Redesigning an antibody against a fibronectin type-III domain of turtle homolog B

The starting design was an antibody Fv, modelled with its heavy chain (HC) and light chain (LC) set against strands and loops of a fibronectin type-III domain from human Protein turtle homolog B. Every structure here, and every verdict on whether binding rose, fell or held, was computed rather than measured.

Target: LVTPPRCLIANRTQQGVLLSWLPPANHSFPIDRYIMEFRVAERWELLDDGIPGTEGEFFAKDLSQDTWYEFRVLAVMQDLISEPSNIAGVSSTDI

Starting design: VH: QVQLVESGPGRVKPSQTLSLTCTVSGDSISGILILWNWIRQPAGKELEWIGRILGSTMTSYNPSLKSRVTISVDRSKNEFSLTLNSVTAADTAVYFCGRAEVGRSGIYWGQGTLVTVSS VL: AIQMTQSPSTLSASVGDRVTITCRASQDIDDYLAWYQQKPGKAPKLLIYDADKLESGVPTRFSGSGSGTEFTLTISSLQPDDFASYYCQQDRYRTTFGRGTKVEIK

Predicted complex (target, then binder):
């Protein structure tokens, strides 16, 4: 069993958005990898599905101006995919 | 209208590097709500996704090819490129570039270019 | 990786027939599915996106349905131009394609 990643935060920088999170609170085996998803409307889009399970950060570059982005992260443990984390939002125009 | 045109050599020798370029017209490659894909199809065989790039840096590759593949963007020429190292006869295929929009499924394809790997 | 199981691999049909092609995904992909038509020597052409939405310029005899793991492409009345190969494709995760269905003249 694997619980969701926790405390996803999106921090704007001049070069992009730094996403950081805490690992699942409970997991039977080591986390193999994380999946980062984003959306600009209703549908989630895969951003990166190969983030090493030892990482707690991801840097998203090249965001469009004047666009509100929402992010969520999922943990993969063996063949199990967790429920998604909380949603973190950011706009590039606030930079 | 957006158009995608693949270009590169028609023949590459085994163990060498395959390099292809997709020239994009009617849209800016700098927009980051577009996924720029490479797909290939060996003669009479299945479609195989090679990878894609989002923006200029966020790549995702087919795990079976990841060790040999690089996809990159040249914003000044409005192009994106595929590099495949250490090719063999198994890499002979028609190579397509493709455009996919964030928020919906589906790929808009270029017309394809045949690459033959032979001595 | 998500396996896309497409059936049948070959289908013989006559002009005017109703044709149904199916795709099964090995995991839930919501409606992140597209259908393509491909003729020999040509690039695939998008027919259906988001499982059931018709791409602009595609004849209305083509329709898609399904969500989750089971999807169908239907041609309500087969025309001579429709003899081709058809592929499904998912992009909920890393893109994968079905193996294709060749629709041949009976």
């Amino acid at each position: 069993l694997v619980t969701p990643p926790r405390c996803l935060i999106a921090n704007r920088t001049q070069q992009g958005v730094l996403l950081s999170w805490l690992p699942p609170a409970n997991h039977s085996f080591p986390i193999d990898r994380y999946i980062m998803e984003f959306r600009v409307a209703e549908r989630w889009e895969l951003l990166d599905d190969g983030i090493p399970g030892t990482e707690g950060e991801f840097f998203a570059k090249d965001l469009s101006q004047d666009t509100w982005y929402e992010f969520r992260v999922l943990a993969v443990m063996q063949d199990l995919i967790s429920e998604p984390s909380n949603i973190a939002g950011v706009s590039s125009t606030d930079i | 209208q957006v158009q995608l045109v693949e270009s590169g050599p028609g023949r590459v020798k085994p163990s060498q590097t395959l390099s292809l370029t997709c020239t994009v017209s009617g849209d800016s490659i700098s927009g980051i709500l577009i996924l720029w894909n490479w797909i290939r199809q060996p003669a009479g065989k299945e479609l195989e996704w090679i990878g894609r790039i989002l923006g200029s840096t966020m790549t995702s590759y087919n795990p079976s090819l990841k060790s040999r593949v690089t996809i990159s963007v040249d914003r000044s020429k409005n192009e994106f490129s595929l590099t495949l190292n250490s090719v063999t006869a198994a890499d002979t295929a028609v190579y397509f570039c493709g455009r996919a929009e964030v928020g919906r499924s589906g790929i808009y394809w270029g017309q394809g270019t045949l690459v033959t790997v032979s001595s | 990786a998500i396996q896309m199981t497409q059936s049948p691999s070959t289908l013989s049909a006559s002009v005017g027939d109703r044709v149904t092609i199916t795709c099964r995904a090995s995991q839930d992909i919501d409606d992140y599915l597209a259908w393509y038509q491909q003729k020999p020597g040509k690039a695939p052409k998008l027919l259906i996106y988001d499982a059931d939405k018709l791409e602009s310029g595609v004849p209305t005899r083509f329709s898609g349905s399904g969500s989750g793991t089971e999807f169908t492409l239907t041609i309500s009345s087969l025309q001579p131009d429709d003899f081709a190969s058809y592929y499904c494709q998912q992009d909920r995760y890393r893109t994968t394609f079905g193996r294709g269905t060749k629709v041949e003249i009976k």

Numbering runs sequentially along each chain, and residues without an HC or LC label belong to the target. The HC loops lay over Phe38, Glu45 and Leu47 and reached Asp62. LC Asp31 and LC Asp50 formed salt bridges with Arg43, while LC Arg92 paired with Glu37 and LC Arg94 with Asp49. Each new design was made from, and compared with, the best so far, called the incumbent.

The first design changed HC threonine 57 to tryptophan and LC tyrosine 32 to glutamate. The threonine had grazed Lys61 and Asp62, and the tyrosine had rested on Arg43 and hydrogen-bonded to the Trp44 backbone. Introduced together, the replacements impaired predicted binding. The tryptophan reached Phe58, Lys61 and Asp62, and the glutamate paired with Arg43, but the Trp44 bond vanished. Arg43 already had two acidic partners, so a third perhaps added little, though either replacement could have been responsible.

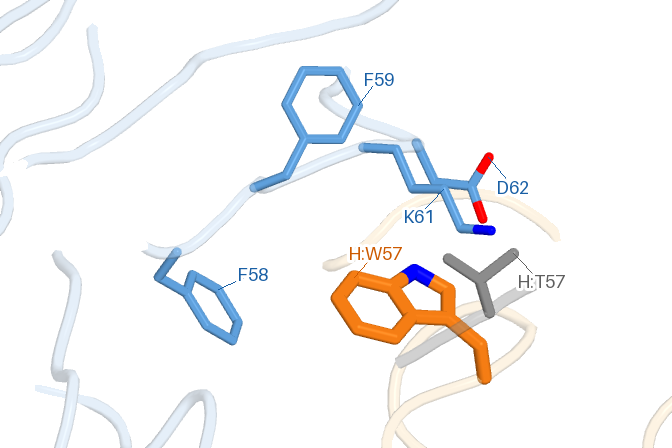
HC threonine 57 to tryptophan beside Phe58, Phe59, Lys61 and Asp62, with the old side chain gray, the new one orange and target residues blue. Dashes in these pictures mark polar contacts in a single prediction; some don't hold up in repeat predictions, and the text doesn't count them.

Next came HC valine 102 to isoleucine with LC tyrosine 32 to isoleucine. The valine, in CDR-H3, had sat against Phe38 and Glu45, and the tyrosine against Arg43. The pair was likely a major setback. No reliable pose emerged, so there were no contacts to explain the result or divide the blame.

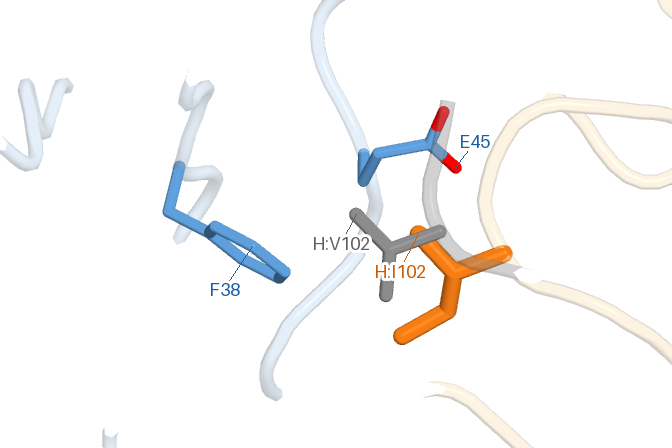
HC valine 102 to isoleucine, with Phe38 and Glu45.

HC leucine 33 to threonine altered a CDR-H1 residue that only brushed Phe38, Val40, Ser64 and Tyr69. This design was predicted to bind about as strongly as the incumbent. The threonine made no lasting contact, and HC Arg52 lost its bond to the Leu47 backbone, suggesting that neither that bond nor the leucine was essential.

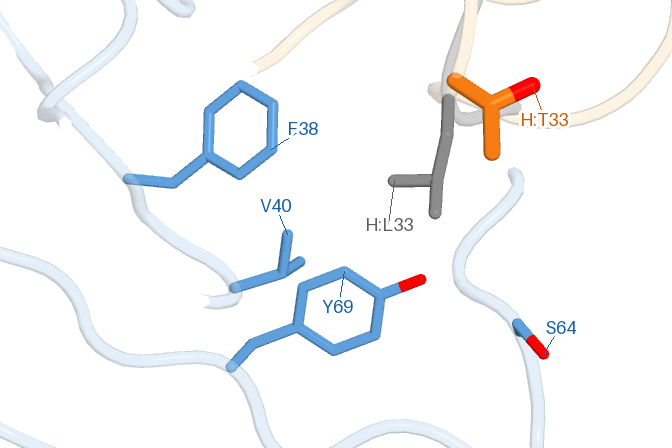
HC leucine 33 to threonine, with Phe38, Val40, Ser64 and Tyr69.

Consider HC arginine 52 to alanine with LC arginine 94 to tryptophan. The former arginine had hydrogen-bonded to the backbone of Leu46 and Leu47, and the latter had paired with Asp49. The combination tended to worsen modelled binding. Alanine made no stable contact, while tryptophan still touched and hydrogen-bonded to Asp49, without a charge. Removing two cations from an acidic stretch was a plausible cause.

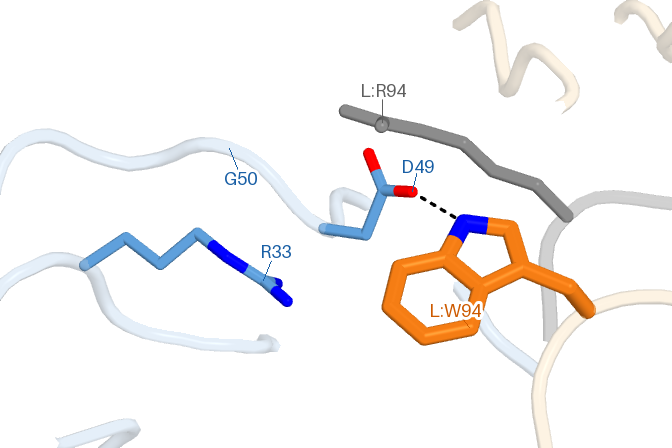
LC arginine 94 to tryptophan, with Arg33, Asp49 and Gly50.

Another design combined HC leucine 35 to lysine with HC methionine 58 to glycine. The leucine had lain against Glu45 and the methionine against Leu47. The variant behaved as an improved binder in the prediction and became the incumbent. Lysine formed a salt bridge with Glu45, a natural match for an acid that had faced a greasy side chain. Glycine largely gave up Leu47, which HC Ile32 now reached. The salt bridge was an attractive explanation, but neither replacement was tested alone.

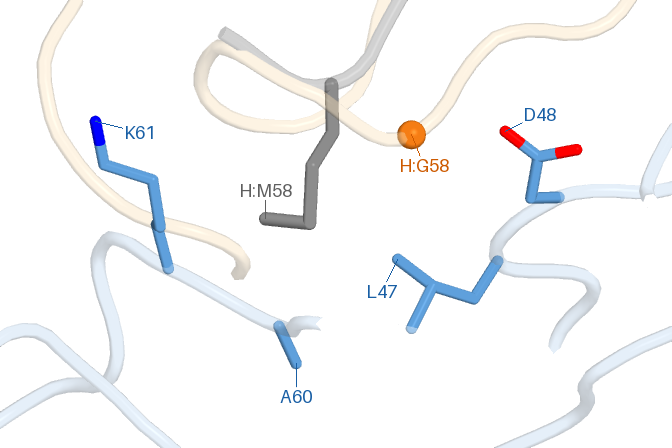
HC methionine 58 to glycine, with Leu47, Asp48, Ala60 and Lys61.

HC arginine 52 to glutamate was then paired with HC serine 105 to leucine. The arginine had held the backbone of Leu46 and Leu47, and the serine had just reached Arg43. In this binder, the replacements severely impaired predicted binding. Glutamate only skimmed Leu46, leucine found no regular partner, and HC Thr59 lost its bonds to Asp48. A carboxylate cannot donate hydrogen bonds to backbone carbonyls as arginine can, which may explain part of the loss.

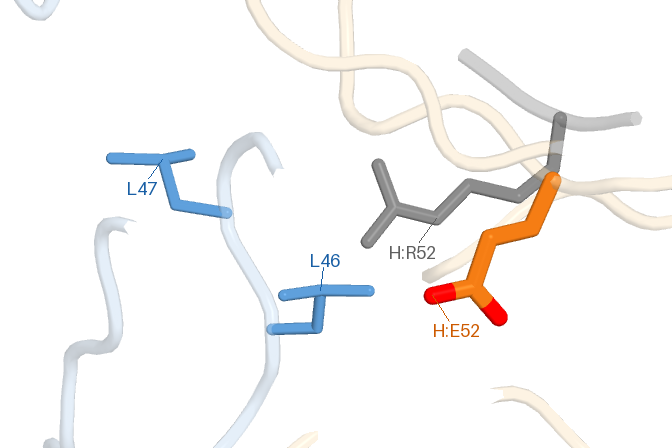
HC arginine 52 to glutamate, with Leu46 and Leu47.

HC threonine 59 to proline replaced a CDR-H2 residue that bonded to Asp48 through both backbone and side chain. It was likely a wash, and the incumbent stayed. Proline, lacking both a hydroxyl and a backbone NH, kept no consistent contact, so those bonds apparently contributed little on balance.

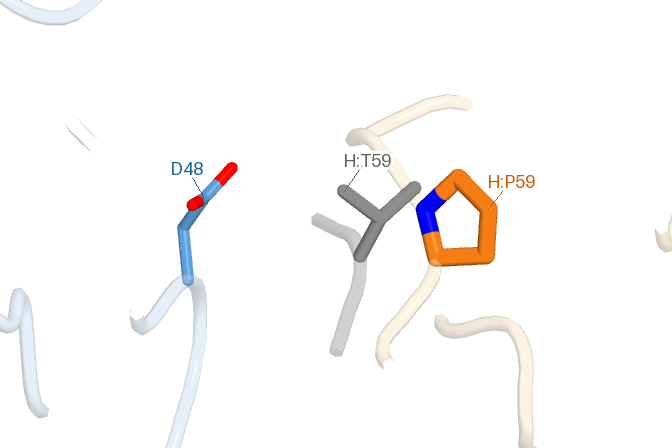
HC threonine 59 to proline, with Asp48.

The following design changed HC tryptophan 36 to aspartate and returned HC glycine 58 to methionine. The tryptophan had no persistent target contact, and the glycine sat lightly by Leu47 and Asp48. Predicted binding was about as strong as the incumbent's, so neither was kept. Aspartate stayed off the target, and methionine regained Leu47 as HC Ile32 lost it. One hydrophobic contact may simply have substituted for another.

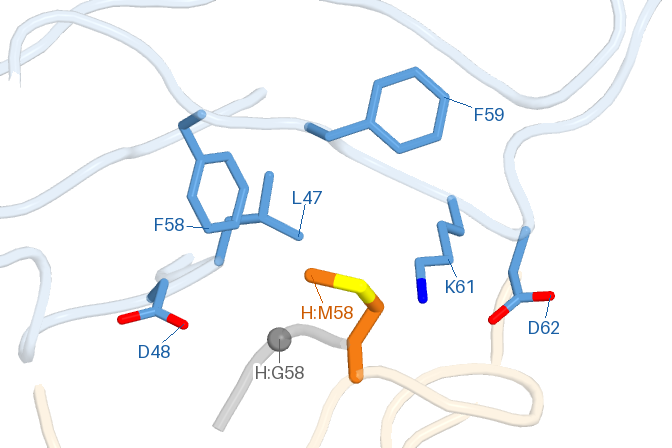
HC glycine 58 to methionine, with Leu47, Asp48, Phe58, Phe59, Lys61 and Asp62.

Then there was HC isoleucine 32 to valine. The isoleucine had touched Phe38, Leu47, Asp62, Leu63 and Tyr69, and shared a backbone hydrogen bond with Asp62. The replacement tended to improve modelled binding and was carried forward. Valine lay against Asp62, Leu63 and Ser64, without the backbone bond. The shorter side chain may have fitted this loop more comfortably, but the contacts alone did not explain the gain.

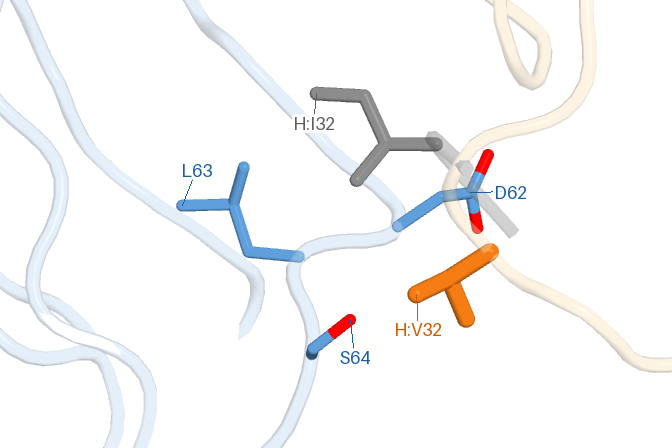
HC isoleucine 32 to valine, with Asp62, Leu63 and Ser64, and the old binder overlaid on the new pose.

HC tryptophan 36 to aspartate appeared again, now with HC alanine 100 to glycine. Neither old residue had engaged the target. The variant was predicted to be an improved binder and became the incumbent. The new residues also stayed clear, but HC Thr57 gained a bond to the Phe59 backbone, while several contacts with Asp62 disappeared, including a salt bridge from HC Arg75. The effect was presumably indirect, perhaps through loop positioning, and could not be assigned to either replacement.

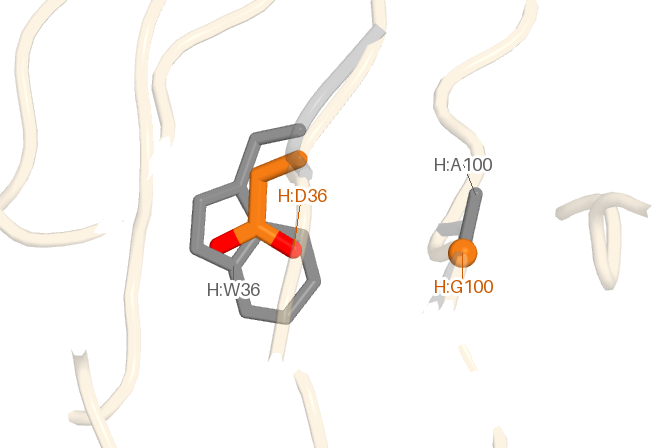
HC tryptophan 36 to aspartate and HC alanine 100 to glycine, with no target residue near enough to draw.

LC arginine 94 to aspartate reversed the charge of a CDR-L3 residue that paired with Asp49 but also lay near the like-charged Arg33. Introduced alone, it greatly impaired predicted binding. The aspartate had no dependable contact. The salt bridge probably mattered much more than any repulsion from Arg33, consistent with the weaker design that carried tryptophan here.

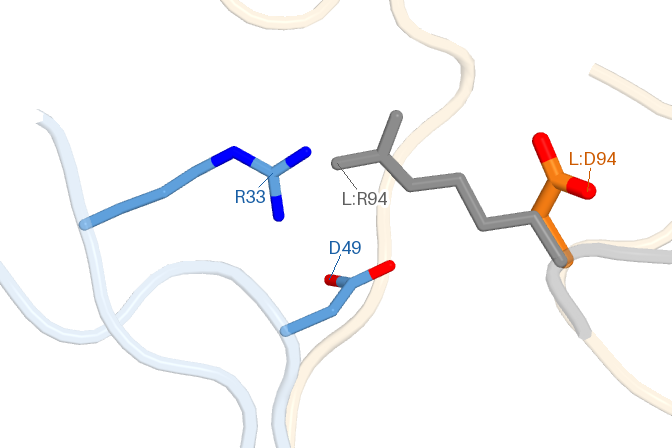
LC arginine 94 to aspartate, with Arg33 and Asp49.

HC glycine 58 to threonine came with HC serine 105 to asparagine. The glycine had been marginally in touch with Leu47, Asp48 and Phe58, and the serine with Arg43. The pair was likely a large setback. Threonine met Leu47 and bonded to Asp62, asparagine remained at the fringe of Arg43, and HC Thr57 traded its bonds to the Phe59 and Lys61 backbone for bonds to Asp62. Since methionine had been tolerated at HC position 58, bulk alone seemed an unlikely cause. The rearranged CDR-H2 bonds and the loss of the serine were both candidates.

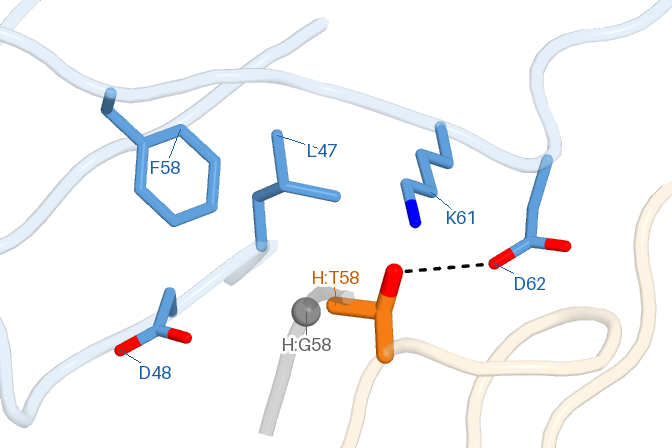
HC glycine 58 to threonine, with Leu47, Asp48, Phe58, Lys61 and Asp62.

HC valine 32 to aspartate was evaluated with LC tyrosine 32 to methionine. By now the valine only grazed Ser64, while the tyrosine lay against Arg43 and Trp44 and bonded to the latter's backbone. This design was expected to bind about as strongly as the incumbent, which remained. Aspartate settled against Ser64, methionine against Arg43 and Glu45, and LC Arg92 picked up Trp44. The new packing may have offset the lost hydrogen bond.

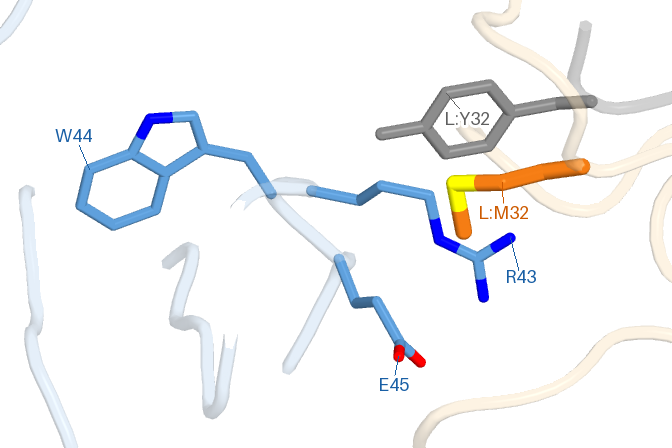
LC tyrosine 32 to methionine, with Arg43, Trp44 and Glu45.

Consider also HC threonine 59 to tyrosine. The threonine's hydroxyl had bonded to Asp48, and its backbone to Asp48 and Asp49. The replacement tended to leave modelled binding alone and was not kept. Tyrosine preserved only the backbone bonds, which suggested, as proline had, that the threonine side chain was dispensable.

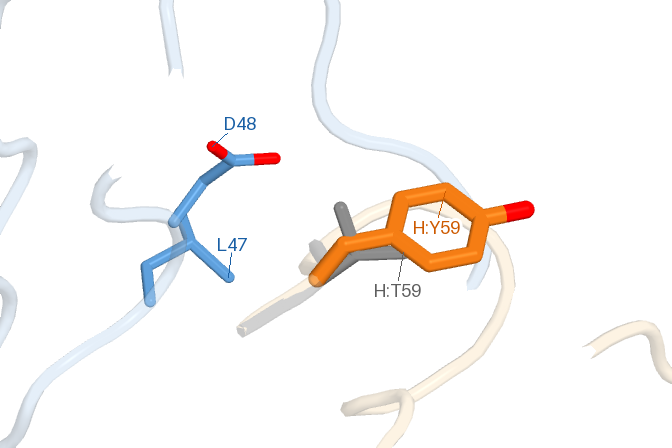
HC threonine 59 to tyrosine, with Leu47 and Asp48.

HC threonine 57 to lysine replaced a residue that rested on Lys61 and hydrogen-bonded to the backbone of Phe59 and Lys61. The variant behaved as a compromised binder in the prediction. Lysine still touched Lys61 but lost both bonds, and brought a like charge alongside it. A short hydroxyl-bearing side chain probably suited this backbone better, which also fitted the earlier design with tryptophan.

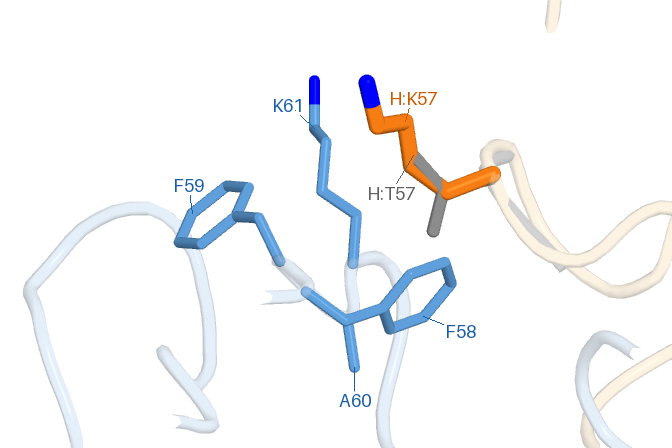
HC threonine 57 to lysine, with Phe58, Phe59, Ala60 and Lys61.

The best design overall carried five HC replacements: isoleucine 32 to valine, leucine 35 to lysine, tryptophan 36 to aspartate, methionine 58 to glycine and alanine 100 to glycine. It was predicted to bind far better than the start, with a confidently modelled interface.

Final design: VH: QVQLVESGPGRVKPSQTLSLTCTVSGDSISGVLIKDNWIRQPAGKELEWIGRILGSTGTSYNPSLKSRVTISVDRSKNEFSLTLNSVTAADTAVYFCGRGEVGRSGIYWGQGTLVTVSS VL: AIQMTQSPSTLSASVGDRVTITCRASQDIDDYLAWYQQKPGKAPKLLIYDADKLESGVPTRFSGSGSGTEFTLTISSLQPDDFASYYCQQDRYRTTFGRGTKVEIK

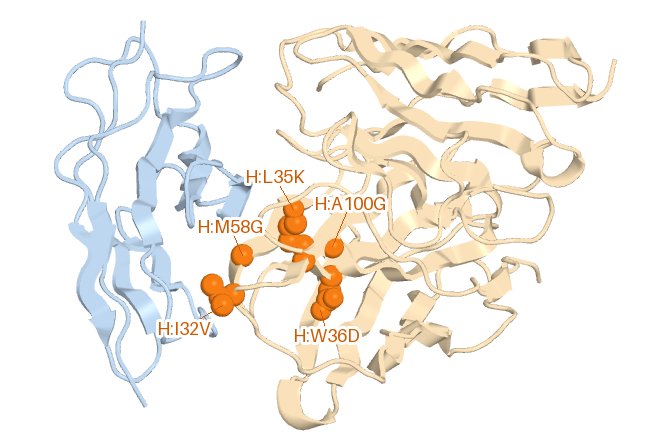
The whole final complex, with the target pale blue, the binder pale orange and the side chains that differ from the start as orange spheres.

The predictions favored a binder that met the acidic stretch from Glu45 to Asp49 with cations: LC Arg94 at Asp49, HC Lys35 at Glu45 and HC Arg52 along the intervening backbone. They also favored the small, polar HC Thr57 against the backbone of Phe59 and Lys61. The evidence was clearest for LC Arg94 and HC Thr57, each replaced alone. Completing the modelled interface, hydrophobic HC Leu54 and HC Val102 covered Phe38, LC Arg92 paired with Glu37, and LC Asp31, LC Asp50 and LC Tyr32 surrounded Arg43.

HC position 59 accepted very different side chains, HC position 33 tolerated threonine, and HC position 32 did better with valine than isoleucine. The predictions argued against an acid at LC position 94 or lysine at HC position 57. They also counselled caution over replacing HC Arg52, HC Val102 or HC Ser105, although those were only changed in pairs.